Interviewer: What is the target, and where does the binder sit?

Designer: It is a nuclear transport factor 2 family protein from Pseudomonadota, possibly a single domain of it. A 72-residue minibinder pairs its third strand with the edge of the target's sheet and lays a helix across the sheet's face. Every structure and outcome here is computed, and none comes from a binding measurement.

Interviewer: The target sequence is: MKILRMSRIAAMICLLLHTTAHADDEANAGAFAAMDAFMTAFNARDLPAWAASLQFPHVRFAGGRVDYYPDRASFIDAMSKLDLTDVEGWHHSTWDARDVIHSTPDKVHVATVFSRYRADGERYVTHNSLYILERVDGRWGVRARSSFAP

The starting binder is: MKKKKKKKVKKKKKGLEFYLEYDEDTGVISLNFKGMKDSKEEIKYYDKIVKILEEIHKNKDFDEEEEEEEEE

This is the structural model for those sequences.
Amino acid sequence: MKILRMSRIAAMICLLLHTTAHADDEANAGAFAAMDAFMTAFNARDLPAWAASLQFPHVRFAGGRVDYYPDRASFIDAMSKLDLTDVEGWHHSTWDARDVIHSTPDKVHVATVFSRYRADGERYVTHNSLYILERVDGRWGVRARSSFAP
Amino acid sequence: MKKKKKKKVKKKKKGLEFYLEYDEDTGVISLNFKGMKDSKEEIKYYDKIVKILEEIHKNKDFDEEEEEEEEE
């Protein structure tokens, strides 16, 4: 009687496939939620909320430099000295595309396209970027980001 | 009071140039570089760069000698 053995093997394969797909979906959803929180806080100029969307230490690769923010206080202090509105006329940004490149239960790499807009609705830049999302102690946050923006 | 500071520039044979900056006001450490061209290359070295920056952060309380004078 071989029917029971084949049924158990098929059930095990289905369980493994289901568990793997569920884990990837959960991680990707967590990563995207962290990216949504990042963009919402960034557009609101809410520095504490923006820092809360990150993991620390946080790393930014852009413009031929790597910036290392060891903790929340360092990030908020550094960002409080920038006014992107004054420098570029920046009003808000959007996620135009987000594509998962690699995903594990606690780390997701997301290829993005984002745009920046002026108050009059002009989309004045669009850039590719890469976001690294990590889950630490049950919370997803942006650990690192790399962009072609200067 | 004026201090003479010299930034160390470390070069690899293959033309990668970099230097470090430390912002005493914010605690931010910046690695400035030439030779990395795109995000895939940056991600390739991500773990190593982050580990180096973590070590620099851990040791930021060491007094760096300000007297790294030009060799004659």

What does the binder swap S30V do?

Designer: S30, on the pairing strand, hydrogen bonds to target R65 and D67. Valine is predicted to be tolerated, ranking about level with the start. It loses both bonds but rests against R65, which may compensate. The start remains the reference, the best design so far, on which each candidate is built.

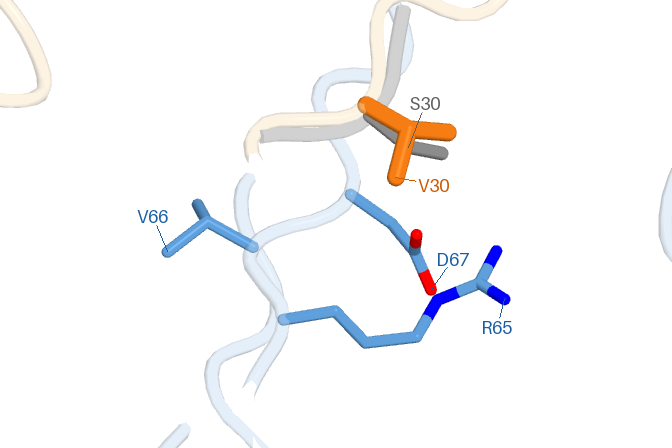
S30V beside target R65, V66 and D67, with the old side chain gray, the new one orange and target residues blue. These views use one predicted model apiece and draw its polar contacts as dashes; the text counts only contacts that most of the models share.

Interviewer: What about N32E together with Y46F?

Designer: Strand residue N32 grazes target G64 and R65, while helix residue Y46 lies against target F61, I132 and A144. The pair is computed to be neutral and is not kept. E32 forms a salt bridge with R65, and F46 contacts target V59, F61 and V66. Binder L53 also reaches V66, while binder I43 leaves target L130. Gains and losses may cancel.

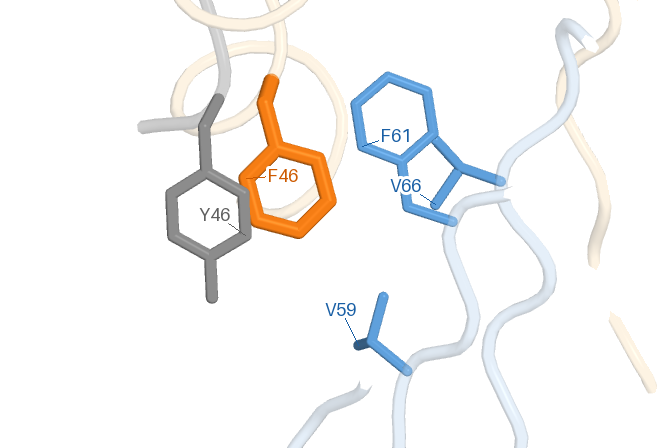
Y46F near target V59, F61 and V66, with the old binder laid onto the new pose.

Interviewer: How does V28A fare?

Designer: V28, on the pairing strand, leans on target Y69. The candidate ranks lower and has no reliable placement on the target. Alanine is probably too short to cover the tyrosine ring.

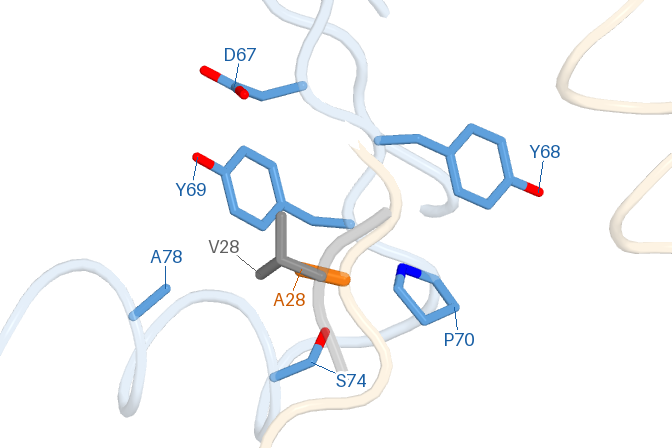
V28A among target D67, Y68, Y69, P70, S74 and A78.

Interviewer: And V28F?

Designer: This replaces the same contact with target Y69, and it too is predicted to bind worse. Its position on the target is uncertain. Since both a smaller and a larger side chain lose ground, the space seems to suit something of valine's size.

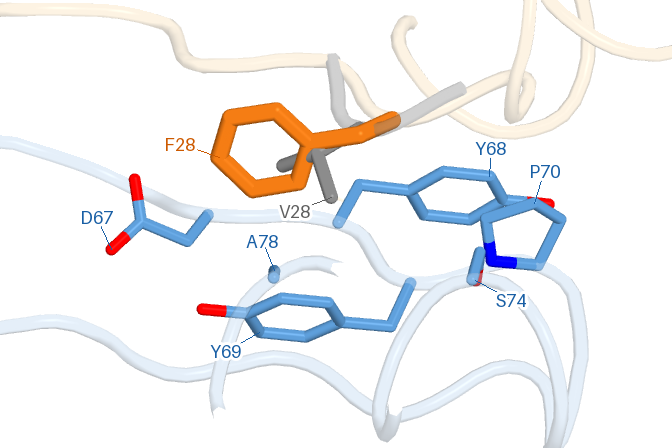
V28F with target Y69 and neighboring residues, including S74 and A78.

Interviewer: What happens with I43W?

Designer: I43, on the helix, touches target L130. Tryptophan is expected to reduce affinity. No dependable complex emerges, so I can only infer that its double ring is too bulky to fit between helix and sheet.

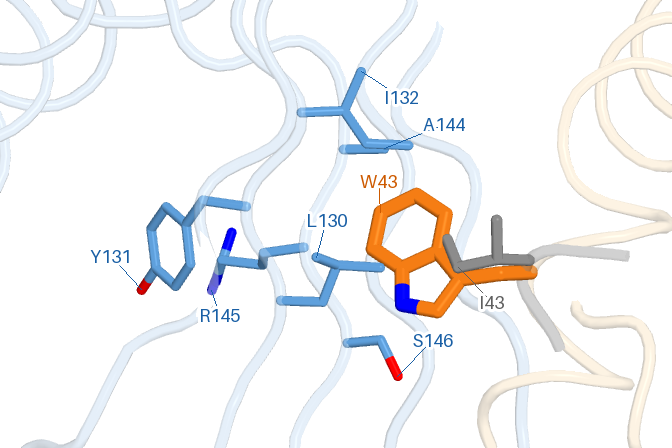
I43W laid onto the earlier design's pose, near target L130, I132, A144 and S146.

Interviewer: What about its neighbor, with E42Q?

Designer: E42 lies against target F61. The swap is computed to be favorable, and this candidate becomes the reference. Q42 keeps that contact, binder S39 gains a hydrogen bond to target S146, and binder F33 stops packing against target G64. Glutamine has the same reach without the charge, so it is probably easier to bury beside an aromatic ring.

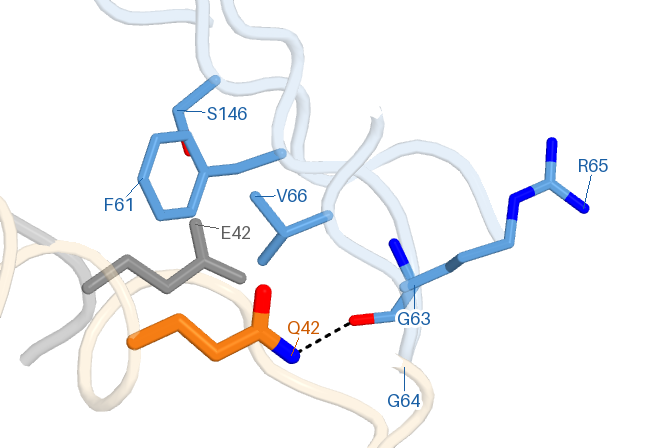
E42Q near target F61, G63, G64, R65, V66 and S146.

Interviewer: With Q42 in place, what does L31M do?

Designer: L31 makes a backbone hydrogen bond with target V66. The methionine version ranks higher and is carried forward. That bond persists, and binder K37 now touches target G64. A flexible, unbranched side chain may let the strand and following loop settle, though the contacts at position 31 don't explain the gain.

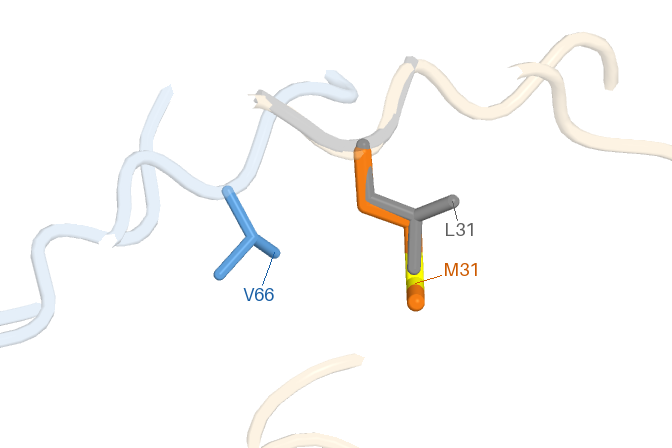
L31M beside target V66.

Interviewer: How about T26R?

Designer: T26, in the loop before the pairing strand, bonds through its backbone to target S74 and nestles against D77 and A78 on a target helix. Arginine is predicted to be very damaging, leaving no trustworthy placement. Its length may crowd that helix, and its charge may repel nearby target K81.

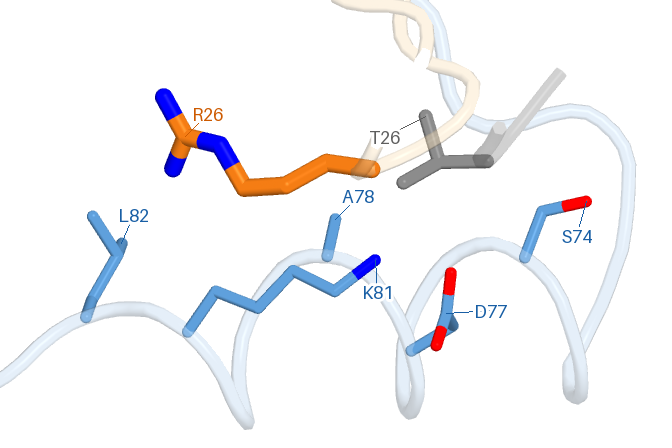
T26R near target S74, D77, A78, K81 and L82.

Interviewer: What comes of S39T?

Designer: S39, early in the binder's helix, contacts target F148. This candidate is predicted to bind worse. T39 touches target S147 and F148 and hydrogen bonds to the S147 backbone, so the contacts don't account for the drop. One possibility is that threonine's branch sits poorly at the start of the helix.

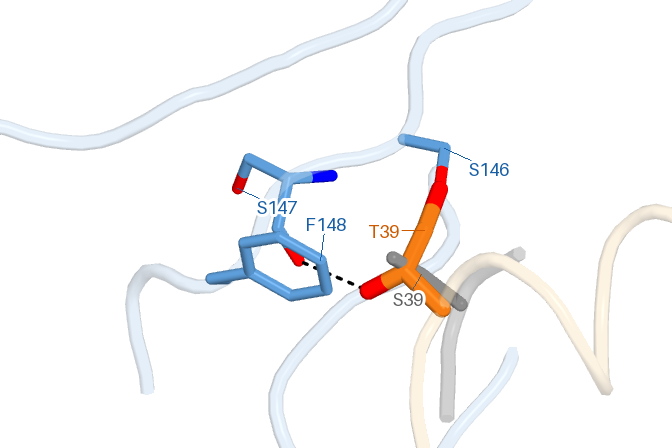
S39T beside target S146, S147 and F148.

Interviewer: And E64N?

Designer: E64 sits in the binder's acidic tail, with no lasting target contact. Predicted affinity is essentially unchanged, so the reference stays. Asparagine finds no steady partner either, as one might expect away from the interface, although binder S39 picks up a contact with target F61.

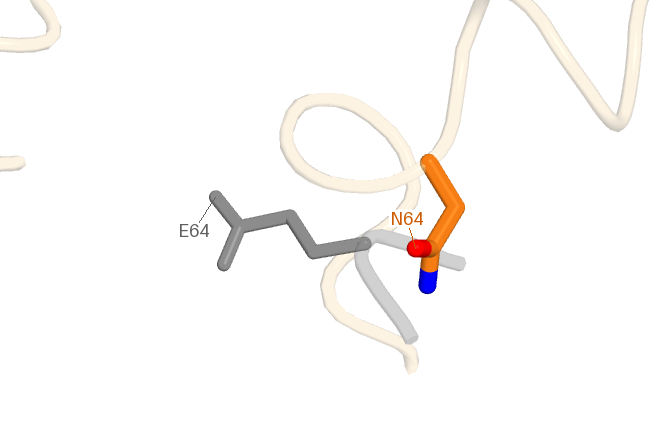
E64N, with no target residue close enough to be drawn.

Interviewer: What do I43L and E54D do together?

Designer: Both are on the helix. In the reference, I43 touches target F61 and L130, and E54 only brushes target Y68. The pair is expected to enhance affinity, and both swaps join the reference. L43 meets target F61, S146 and F148, D54 rests on Y68 and hydrogen bonds to it, and binder S39 gains contact with F61. Leucine may fit the sheet better, and the shorter acid may be better placed for the tyrosine hydroxyl, but neither swap can be credited alone.

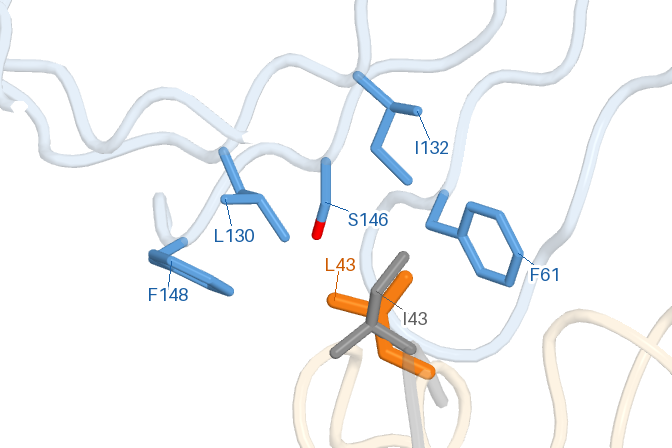
I43L among target F61, L130, I132, S146 and F148.

Interviewer: What does L53F do?

Designer: L53, on the helix, sits against target Y68. Phenylalanine ranks far lower. It touches both V66 and Y68 on the target, but binder K37 loses its backbone bond and packing with target G64, and binder S39 loses its bond to target S146. The larger ring may shift the binder enough to loosen distant contacts.

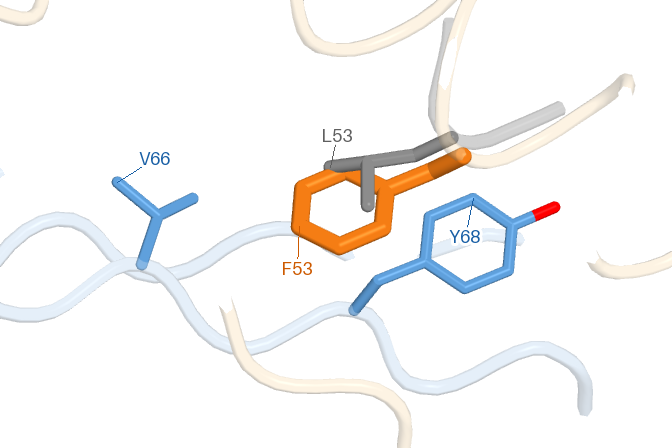
L53F beside target V66 and Y68.

Interviewer: And L53I?

Designer: Here the leucine against target Y68 gives way to its isomer. That is computed to be strongly unfavorable, with no well-defined complex. Isoleucine branches closer to the backbone, which suggests that shape matters here even when size and hydrophobicity are preserved.

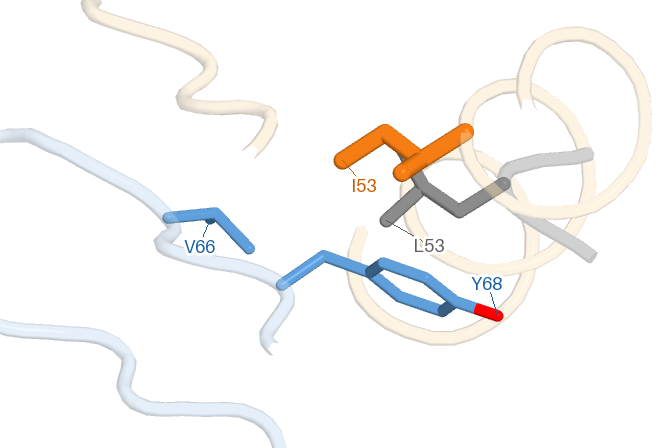
L53I beside target V66 and Y68.

Interviewer: How does I29P turn out?

Designer: I29 touches target Y68 and shares a backbone hydrogen bond with it. Proline is expected to reduce affinity sharply, and the binder's placement becomes uncertain. Proline lacks an amide hydrogen and restricts the backbone, so it probably breaks the strand pairing.

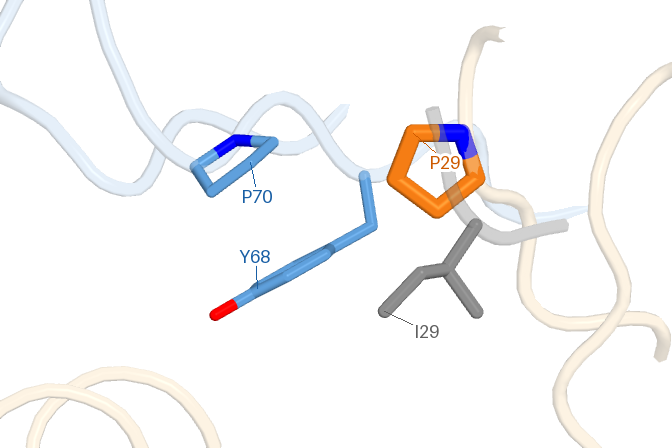
I29P near target Y68 and P70.

Interviewer: What about S39N with K40P?

Designer: S39 touches target F61 and hydrogen bonds to target S146 and the S147 backbone, while K40 lies on target F148. The candidate is predicted to bind far worse. N39 has no stable contact, though P40 still meets F148. Binder D38 gains F148 and a bond to the target's G63 backbone, and binder L43 reaches target L130, but binder K37 and Q42 both lose target G64. Losing serine's bonds or adding proline could rearrange the start of the helix, and the two effects can't be separated.

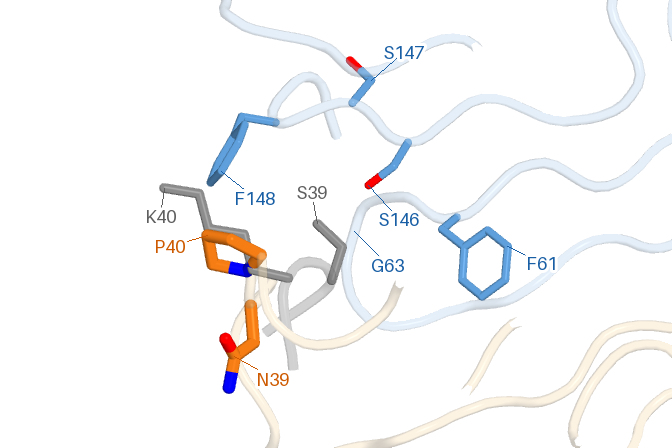
S39N and K40P near target F61, G63, S146, S147 and F148.

Interviewer: What happens with M31I?

Designer: M31 pairs its backbone with target V66. Isoleucine is predicted to be highly damaging, and no credible arrangement results. Leucine and methionine both support the pairing, so a branch right next to the backbone may disturb how the side chain fits beside it.

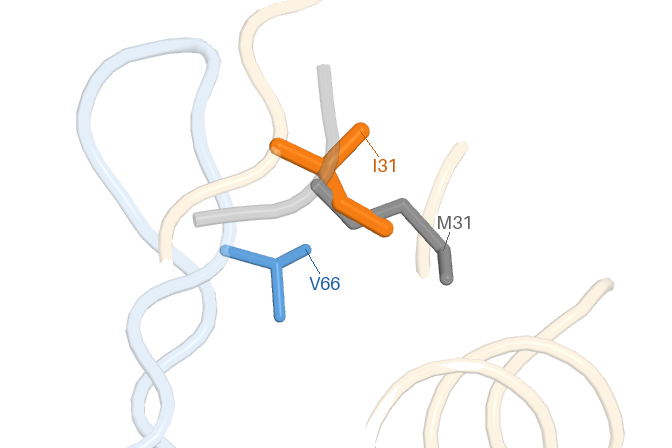
M31I beside target V66.

Interviewer: And T26V combined with D38R?

Designer: T26 has its backbone bond to target S74 and its contacts with target D77 and A78. D38, in the loop before the binder's helix, skims target G63. This candidate ranks far lower and cannot be placed with confidence. Valine removes threonine's hydroxyl, while arginine reverses a charge and may remove a helix cap. Either or both could be responsible.

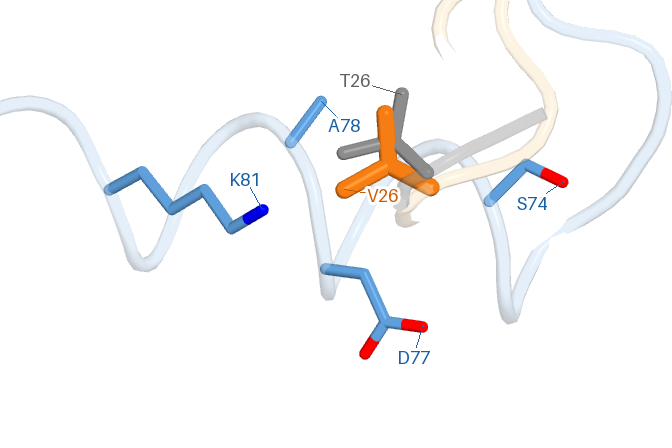
T26V near target S74, D77, A78 and K81.

Interviewer: What does L53E do?

Designer: It puts an acid where leucine meets target Y68. The swap is computed to be very unfavorable, and the complex is poorly defined. Burying a charge there is probably costly. Taken with phenylalanine and isoleucine, this points to a need for both leucine's shape and its nonpolar character.

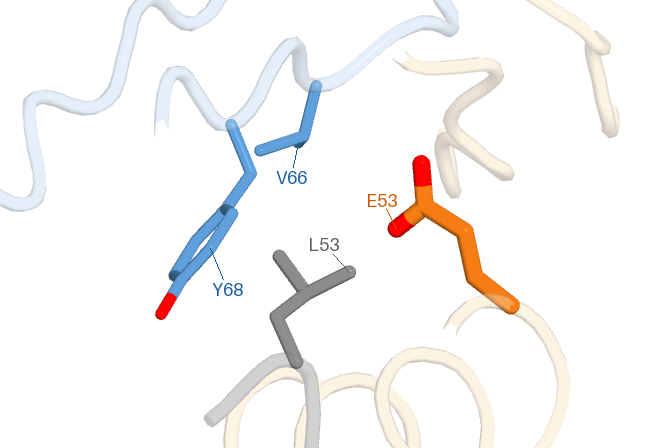
L53E laid onto the earlier design's pose, beside target V66 and Y68.

Interviewer: How about K40A?

Designer: K40 rests on target F148 near the start of the helix. Alanine is predicted to be advantageous, and the candidate becomes the reference. A40 keeps the F148 contact, binder Q42 gains a hydrogen bond to the target's G64 backbone, and binder L43 reaches target L130. Binder F33 and K37 lose their backbone bonds to G64, and K37 its packing there too. A small, helix-favoring residue may seat the helix better, outweighing those losses.

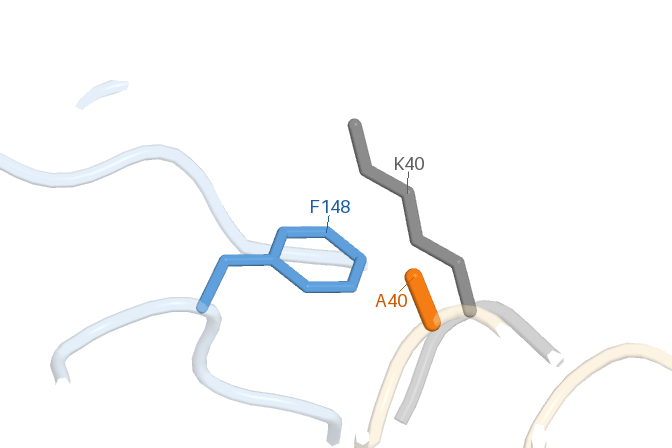
K40A beside target F148.

Interviewer: Which design ranks highest overall?

Designer: That one, which carries L31M, K40A, E42Q, I43L and E54D. It is predicted to bind far better than the start, and its interface is modelled with confidence.

Its sequence is: MKKKKKKKVKKKKKGLEFYLEYDEDTGVISMNFKGMKDSAEQLKYYDKIVKILDEIHKNKDFDEEEEEEEEE

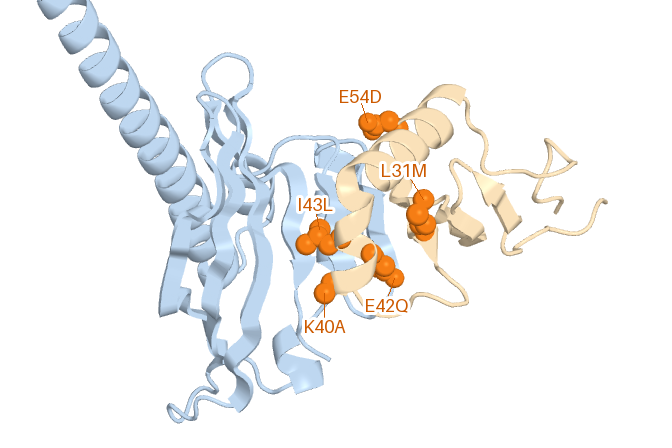
The whole final complex, with the target pale blue, the binder pale orange and the side chains that differ from the start as orange spheres.

Interviewer: So what does this target want from a binder?

Designer: The predictions favor a strand paired with the sheet's edge, through backbone bonds from binder I29 and M31 to target Y68 and V66. Methionine is preferred at 31 and valine at 28, against target Y69, while position 30 accepts serine or valine. In the preceding loop, T26 fits against the target's helix, and binder D25 forms a salt bridge with target K81.

On the binder's helix, they favor small residues at the start, serine at 39 and alanine at 40, near target F61 and F148, followed by neutral glutamine at 42. Binder L43, Y46 and I49 cover the hydrophobic patch formed by target F61, V66, L130 and I132. Binder L53, D54 and H57 gather around target Y68, although D54's benefit is seen only together with L43.

They argue against arginine at 26, alanine or phenylalanine at 28, proline at 29, tryptophan at 43, and a ring or an acid at 53. Even conservative swaps need care, since side chains that branch next to the backbone rank lower at 31, 39 and 53.